# Interface edits in a nanobody designed against methylmalonyl-CoA epimerase

Target, methylmalonyl-CoA epimerase from Actinomycetota: MNIRRVNHLGIVVHDLDKAMRSFTDNLGLELDHIERYGDELDIAFLPCGETLVELIKPLTDRGFNAHYLRQQGPGIQHVAFEVDDLEAALEELAARGVEPMGDAPMPGAGGTRIAFLDPKAFGGILVELCEQIS

Starting binder, a nanobody of 119 residues: EVQLQESGGGLVQAGGSLRLSCAASGRTSRIVIMGWFRQAPGKEREFVAEILGFDGSTYYADSVKGRFTISRDNAKNTVYLQMNSLKPEDTAVYYCAANSIIFSDDDYWGQGTQVTVSS

A model of the two together, with the target as the first chain:
């Protein structure tokens, strides 16, 4: 597979407005937009060079992001690497014994297709692969 | 797609214990997190406990912390809720829930099992 770049850091937060202002006021990042993903998440996209800072607020008390906040508080939850061909990348990973976590591929935010990978393959680090749909 | 079946509910006196089970079947590879919610009559459904599939980490509502323990048997796709030191306010229908990582409204719910704690 070909890794193009680090597409984004997924940062889970309690309060999206407060988090956005922290990054814009203190680091001078600019908000590109906010996307509501289903009924589950509000996601703010803050570009930084070729990488996005994605601030993620869960809208329910269910699911993986809500669990993360309960256990860890706000923080960098995952890193996403952009690939050219997600299905081909997943086939290569399967041959190496690396499995997706949950459904894959699936729709992602920001016009992407994504797969999360089993964190056991990365020492407990949650890794996402994403393919930009253009 | 994914089916969840709860068992283990019943009538118990205050101070007693019950163990709930939830077996998952179907396309269980979609499931990243499993847990329990409960709903008493006339109240909203509330979170009780949850466990992540990949590392076994757990979280509990404050009202049950120290009394309830969630555990998982990955080989059987089954989660358990050990409920100790039960109180009348624990009386509710207990629902097993399973969630995917993307958190869509494709959450899966069991039919519920009644727990009644008498004084």
């Amino acid at each position: 597979m070909n890794i193009r770049r680090v597409n984004h850091l997924g940062i889970v937060v309690h309060d999206l407005d407060k988090a956005m202002r922290s990054f814009t006021d203190n680091l001078g990042l600019e908000l590109d937009h906010i996307e509501r993903y289903g009924d589950e998440l509000d996601i703010a996209f803050l570009p930084c060079g070729e990488t996005l800072v994605e601030l993620i607020k869960p809208l329910t008390d269910r699911g993986f992001n809500a669990h993360y906040l309960r256990q860890q508080g706000p923080g960098i939850q995952h890193v996403a690497f952009e690939v050219d061909d997600l299905e081909a990348a997943l086939e290569e990973l399967a041959a190496r014994g690396v499995e997706p976590m949950g459904d894959a591929p699936m729709p992602g935010a920001g016009g992407t297709r994504i797969a999360f990978l089993d964190p056991k393959a990365f020492g407990g680090i949650l890794v996402e692969l994403c393919e930009q749909i253009s | 797609e994914v089916q969840l079946q709860e068992s283990g509910g019943g009538l118990v006196q205050a101070g007693g214990s019950l163990r709930l089970s939830c077996a998952a079947s179907g396309r269980t590879s979609r499931i990243v997190i499993m847990g329990w919610f409960r709903q008493a009559p006339g109240k909203e459904r509330e979170f009780v406990a949850e466990i992540l599939g990949f590392d076994g980490s757990t979280y509990y509502a404050d009202s049950v912390k120290g009394r309830f323990t969630i555990s998982r048997d990955n080989a059987k796709n089954t989660v358990y809720l050990q409920m100790n030191s039960l109180k009348p306010e624990d009386t509710a229908v207990y629902y097993c829930a399973a969630n995917s990582i993307i958190f869509s409204d494709d959450d899966y719910w069991g039919q519920g099992t009644q727990v009644t704690v008498s004084s």

The site on the target included helical residues F64, H67 and R70, strand residues L41, M106 and F116, and loops carrying R62, G63, M101 and D103. It thus offered hydrophobic surface alongside charges of both signs. All three of the nanobody's binding loops (CDR1, CDR2 and CDR3) touched it, as did part of the framework.

All structures and binding outcomes here came from computation, not from measurement. Numbering is sequential along each chain rather than by an antibody scheme, and residues belong to the binder unless marked as the target's. Each design was made from and compared with the best so far, called the template.

## S57T

S57 in CDR2 formed a hydrogen bond with target H67. The S57T variant was expected to bind more weakly than the template and was not kept.

T57 could not be placed with confidence. Its extra methyl group may have crowded the target helix, but there were no reliable contacts to support that explanation.

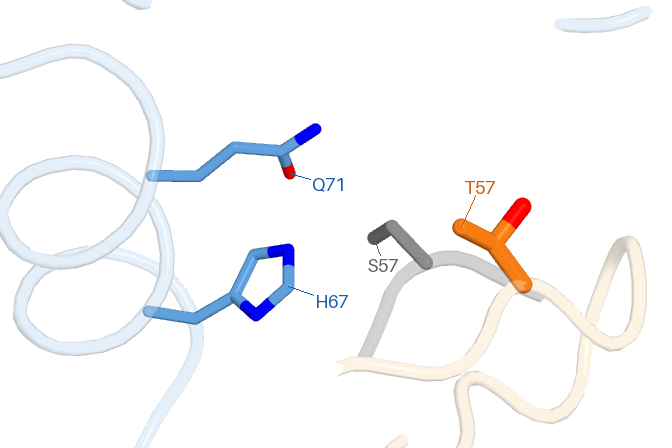
S57T is shown with the old side chain in gray, the new one in orange and target H67 and Q71 in blue. In every panel, a dashed line is a polar contact in that particular model; some don't hold up in repeat predictions, and the text doesn't count them.

## I33M+S100T

I33 in CDR1 rested against target G63 and H67, while S100 in CDR3 had no consistent partner. Predicted binding under I33M+S100T was greatly improved, and this design became the template.

T100 formed a backbone-to-backbone hydrogen bond with target D103, supported by further hydrogen bonding to that residue, and M33 kept the contact with target G63. The pose shifted: E50 moved its salt bridge from target R70 to target R62, which F47 now also touched. Threonine's branched side chain favors an extended backbone and may have encouraged the pairing, although neither edit was tested alone.

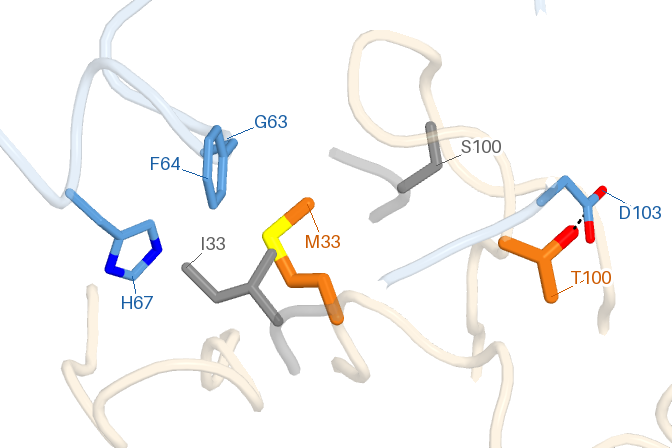
I33M+S100T is shown with target G63, F64, H67 and D103.

## L52S

L52 in CDR2 lay against target F64 and H67. L52S amounted to a predicted downgrade in binding and was set aside.

S52 still reached target H67 but not F64, and D106 lost its salt bridge to target R62. Serine was probably too small and polar to cover the aromatic ring, and new packing by V32, M33 and I101 apparently did not compensate.

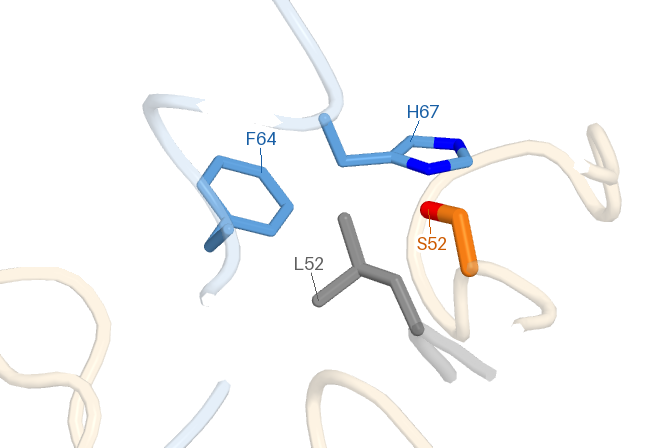
L52S is shown with target F64 and H67.

## S29V+R30E

In CDR1, S29 grazed target P100, and R30 lay along target P100 and G102. Applied to the template, S29V+R30E yielded a looser predicted binder and was dropped.

V29 made only marginal contact, while E30 sat against target D103. The pose moved, and F47 and E50 lost their hold on target R62. Repulsion between the neighboring carboxylates was a plausible cause, though an effect of V29 could not be excluded.

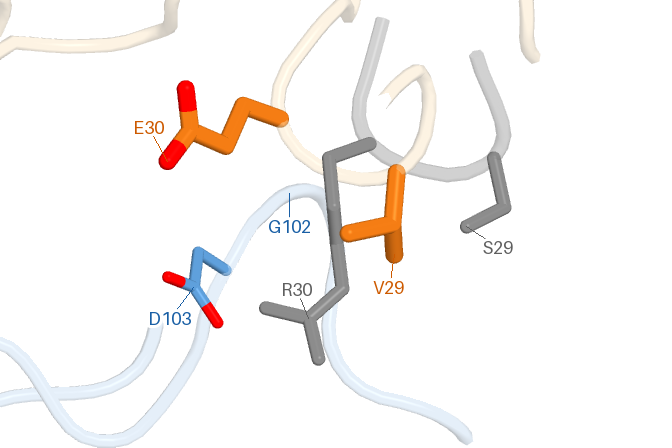
S29V+R30E is shown with target G102 and D103, the old binder superimposed on the new pose.

## M33N+T100R

M33 touched target G63, and T100 was hydrogen-bonded to target D103. As modelled, M33N+T100R was a large loss for binding, so the template stood.

N33 found no stable contact. R100 kept the backbone pairing and formed a salt bridge with target D103, while a backbone hydrogen bond between S57 and target H67 disappeared. The new charge pair apparently could not make up for losing methionine's packing, threonine's shape or both.

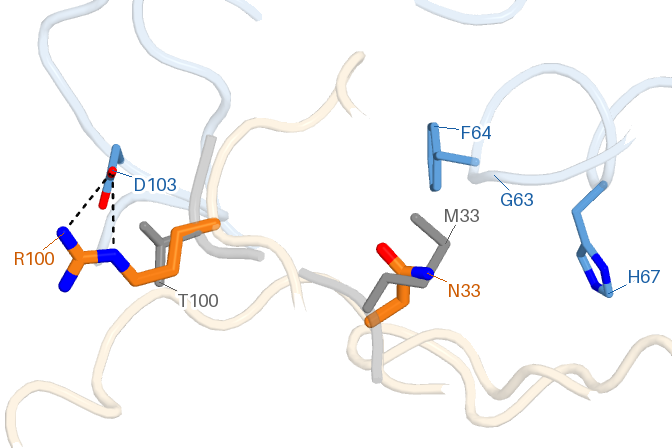
M33N+T100R is shown with target G63, F64, H67 and D103.

## F54L

F54 in CDR2 contacted target F64, M101 and P119. The computed call on F54L was better binding, and the edit was carried into the template.

L54 retained target F64 and P119 but not M101. I101 exchanged target D103 for M106, and the backbone hydrogen bond between S57 and target H67 was lost. A smaller, still hydrophobic side chain may have fitted this patch more comfortably than a rigid ring.

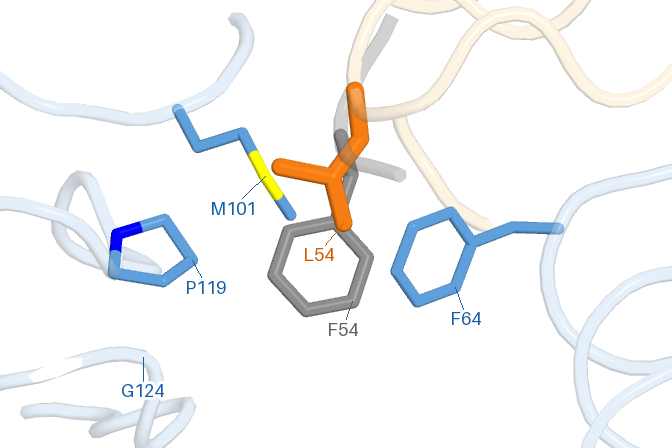
F54L is shown with target F64, M101, P119 and G124.

## R30F

R30 now leaned on target G102. For the R30F variant, binding was expected to be weaker than the template's, and arginine stayed.

F30 touched both target G102 and D103. The added contact placed a nonpolar ring beside a carboxylate, which probably suited this acidic loop less well than a flexible, positively charged side chain.

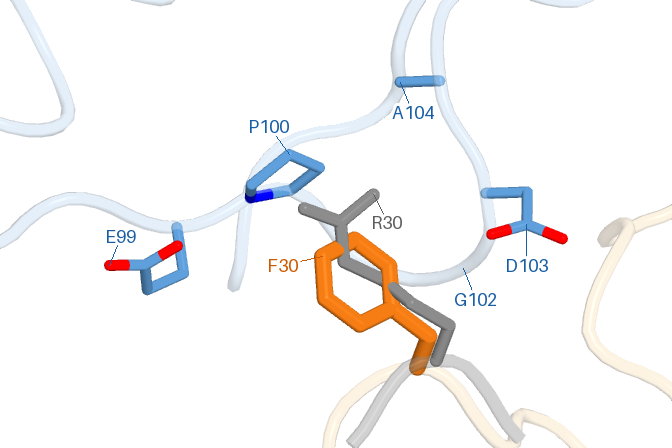
R30F is shown with target E99, P100, G102, D103 and A104.

## F103S

F103 in CDR3 nestled among target Y37, L41, N65 and F116. Predicted binding under F103S was severely impaired, and the edit was discarded.

S103 reached only target Y37, and the salt bridge from D106 to target R62 broke. Removing the ring likely left a largely hydrophobic surface uncovered.

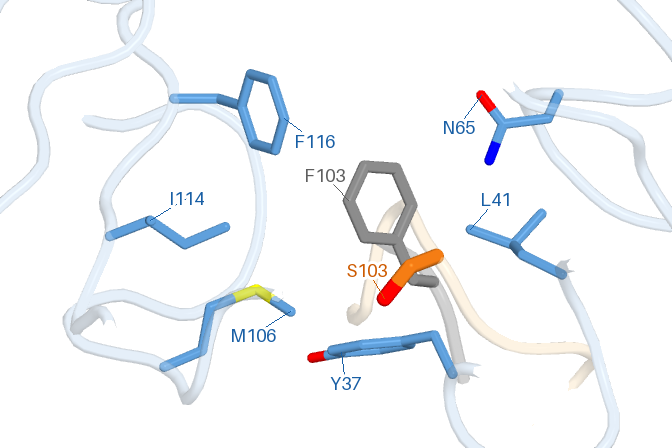
F103S is shown with target Y37, L41, N65, M106, I114 and F116.

## R30L+E50D

R30 touched target G102. E50 in CDR2 formed a salt bridge with target R62 and hydrogen bonds with target H67 and the backbone of target G63. R30L+E50D represented a major downgrade in predicted binding and was not adopted.

L30 lay against target D103, and D50 kept only the bond to target H67. Aspartate has glutamate's charge but is one methylene shorter, and it probably could not span the same partners. Removing R30 may also have contributed.

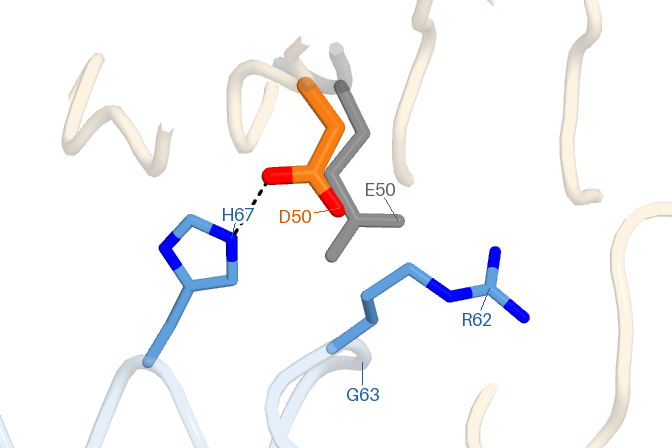
E50D is shown with target R62, G63 and H67.

## I101Y+D105Y

In CDR3, I101 contacted target M106, while D105 paired with target R62 and lay near the like charge of target E40. I101Y+D105Y yielded a binder predicted to be roughly equivalent to the template, which was retained.

Y101 touched target Y37, M106 and I114, with hydrogen bonds to target Y37 and the P107 backbone. Y105 touched target E40, R62 and G63, with hydrogen bonds to target T60 and the R62 backbone. These gains may have been offset by the lost salt bridge or the cost of burying polar groups, or the edits may have cancelled each other.

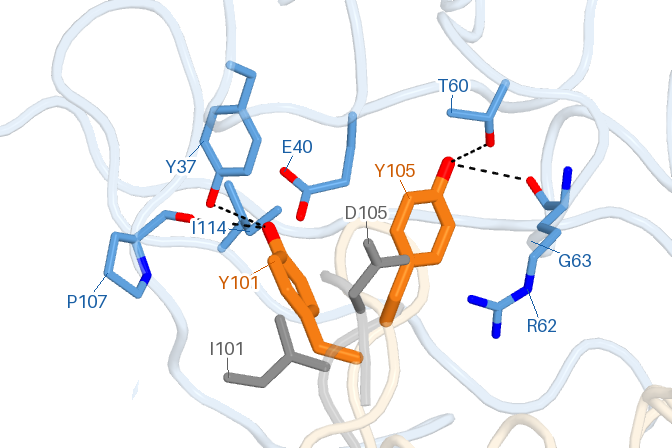
I101Y+D105Y is shown with target Y37, E40, T60, R62, G63, P107 and I114.

## I102H

I102 in CDR3 sat among target F64, M101 and F116. In the prediction, I102H was a heavy loss for binding, and isoleucine was kept.

The position of H102 was too uncertain to assign contacts. A flat, polar imidazole was presumably a poor match for the hydrophobic cluster that isoleucine had occupied.

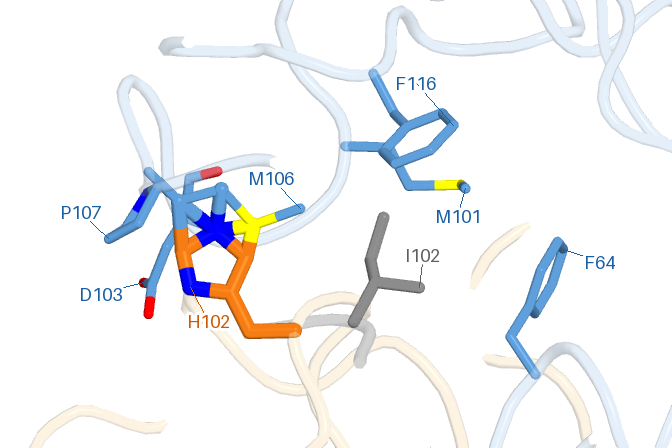
I102H is shown with target F64, M101, D103, M106, P107 and F116.

## T100N

T100 held target D103 through hydrogen bonds that included the backbone pairing. The call on T100N was much worse predicted binding, leaving the template unchanged.

N100 made the same kinds of bonds and also packed against target D103, so the contacts did not explain the result. Asparagine, like serine and arginine, lacks threonine's branch next to the backbone, which may have helped hold CDR3 in shape.

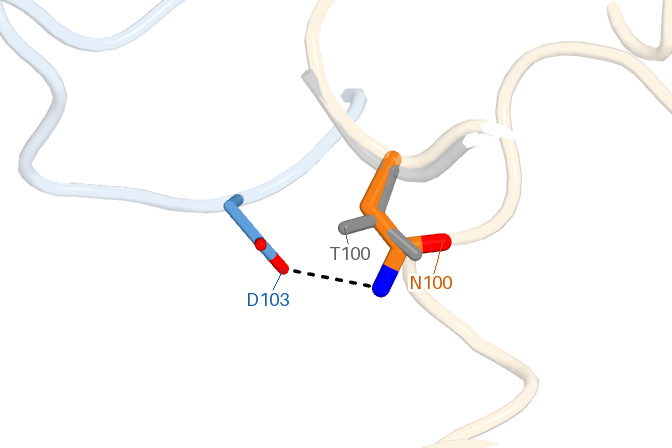
T100N is shown with target D103.

## D55R

D55 in CDR2 only brushed target Q71. The D55R variant was expected to bind far more weakly than the template and was rejected.

R55 scarcely reached target G124, but L54 lost contact with target F64 and D106 lost its salt bridge to target R62. The longer, oppositely charged side chain may therefore have acted indirectly, by disturbing how CDR2 was seated.

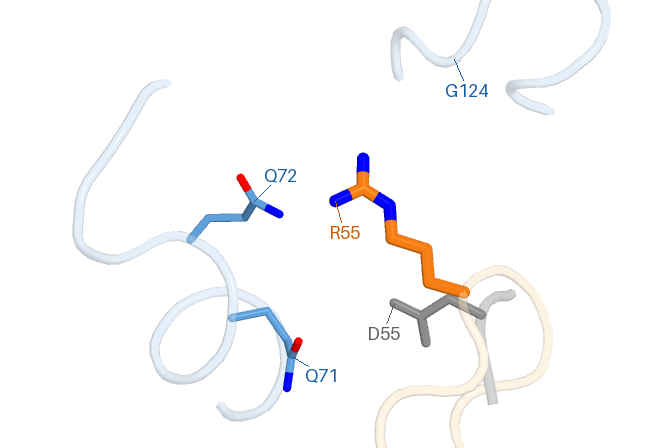
D55R is shown with target Q71, Q72 and G124.

## D106F

D106 in CDR3 formed a salt bridge with target R62. Computed binding under D106F was improved, and this design became the template.

F106 made only glancing contact with target R62, which also lost its salt bridge to E50 and its contact with F37. R30 gained a hydrogen bond to the backbone of target G102. These changes did not readily explain the gain, although removing a charge from the acidic run of D105, D106 and D107 may have eased repulsion within the loop.

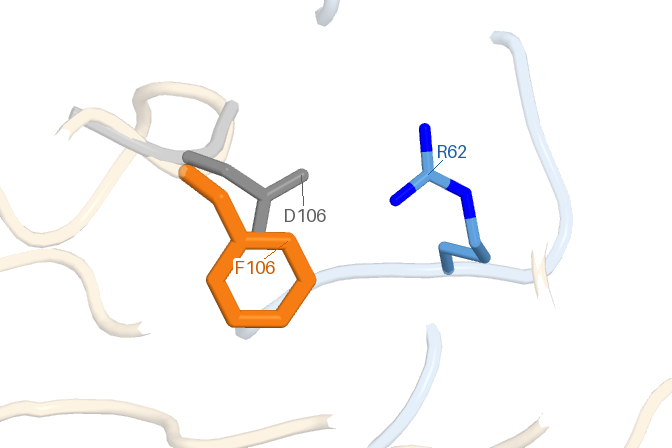
D106F is shown with target R62.

## I101N

I101 rested on target M106. I101N was a steep downgrade in modelled binding and was not carried forward.

N101 still touched target M106, but F47 and E50 no longer packed against target R62, and E50 turned toward target R70. A polar amide was probably a poor partner for methionine. That reading fitted the earlier tolerance, in a paired edit, of tyrosine with its broad nonpolar face.

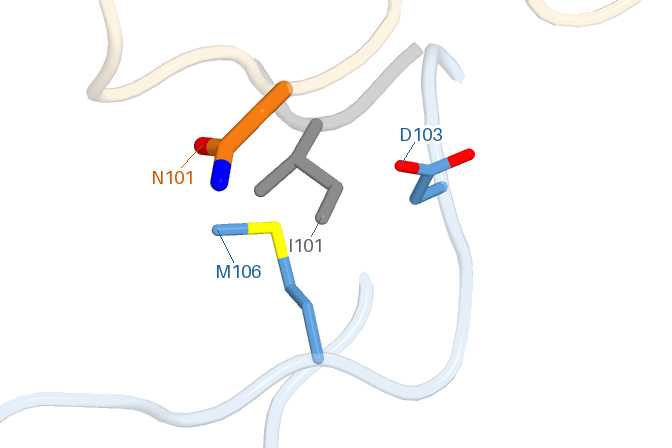
I101N is shown with target D103 and M106.

## V32S+F103S

V32 in CDR1 lightly touched target F64 and G102, while F103 contacted target Y37, L41, F64, N65 and F116. Applied together, V32S+F103S yielded a much looser predicted binder, and neither edit was kept.

S32 had no lasting contact, and S103 only skimmed target E40 and G63. S104 gained backbone hydrogen bonds with target E40 and R62, while D105 lost its salt bridge. Since F103S alone had been very costly on an earlier template, the missing ring was likely a major cause.

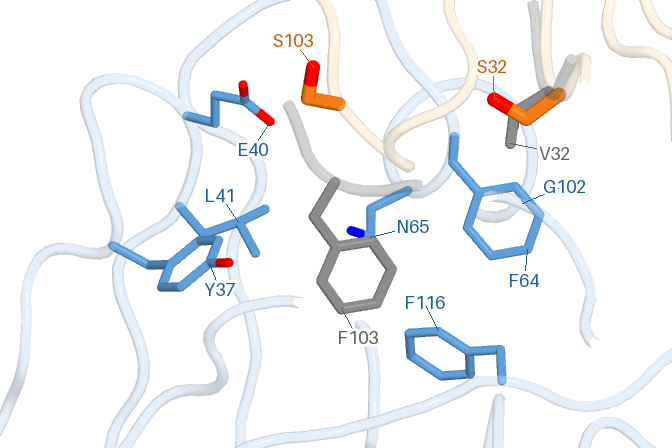
V32S+F103S is shown with target Y37, E40, L41, F64, N65, G102 and F116.

## F103Y+S104N

F103 lay against target Y37, L41, F64, N65 and F116, and S104 just reached target E40. As computed, F103Y+S104N made little difference to binding, and the template remained.

Y103 kept target Y37, L41 and F116, trading target F64 and N65 for M106. N104 stayed at the margin, near target Y37 and E40. Retaining an aromatic ring probably preserved the packing that serine could not supply.

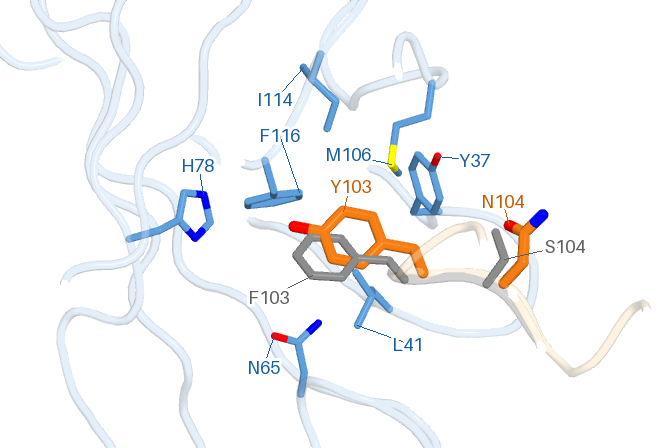
F103Y+S104N is shown with target Y37, L41, N65, H78, M106, I114 and F116.

## I33M+F54L+S100T+D106F: the final design

The best design overall carried I33M+F54L+S100T+D106F. It was predicted to bind far better than the starting nanobody, and its interface was modelled with confidence.

Final sequence: EVQLQESGGGLVQAGGSLRLSCAASGRTSRIVMMGWFRQAPGKEREFVAEILGLDGSTYYADSVKGRFTISRDNAKNTVYLQMNSLKPEDTAVYYCAANTIIFSDFDYWGQGTQVTVSS

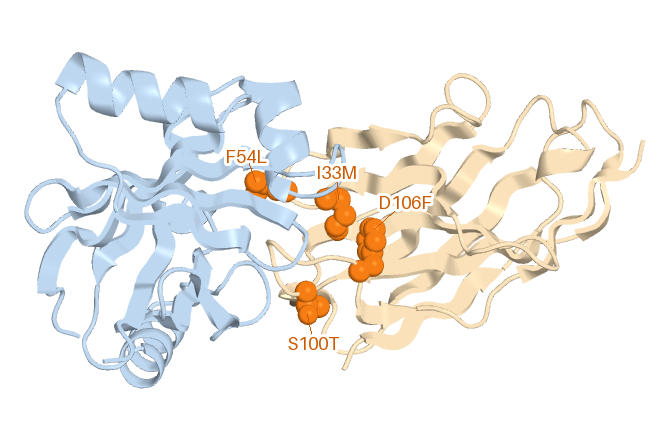
The final complex is shown with the target in pale blue, the binder in pale orange and the side chains that differ from the start as orange spheres.

## What the target favored in a binder

The predictions favored hydrophobic side chains over the target's nonpolar surface. In CDR3, that meant a residue with nonpolar bulk at 101 against target M106, isoleucine at 102 among target F64, M101 and F116, and an aromatic ring at 103 against target Y37, L41 and F116. In CDR2, leucines at 52 and 54 covered target F64, with leucine preferred to phenylalanine at 54.

Among the polar contacts, shape and reach appeared to matter. The favored designs had T100 paired with target D103, E50 reaching target G63 and H67, and R30 beside target G102. M33, against target G63, was favored together with T100 but never assessed alone. At 106, phenylalanine was preferred to aspartate despite making little contact.

The predictions argued against small or polar replacements for the hydrophobic residues at 52 and 101 to 103, against replacing R30 or T100, and against D55R, S57T and probably a shorter acid at 50. Extra hydrogen bonds or salt bridges did not by themselves ensure stronger predicted binding.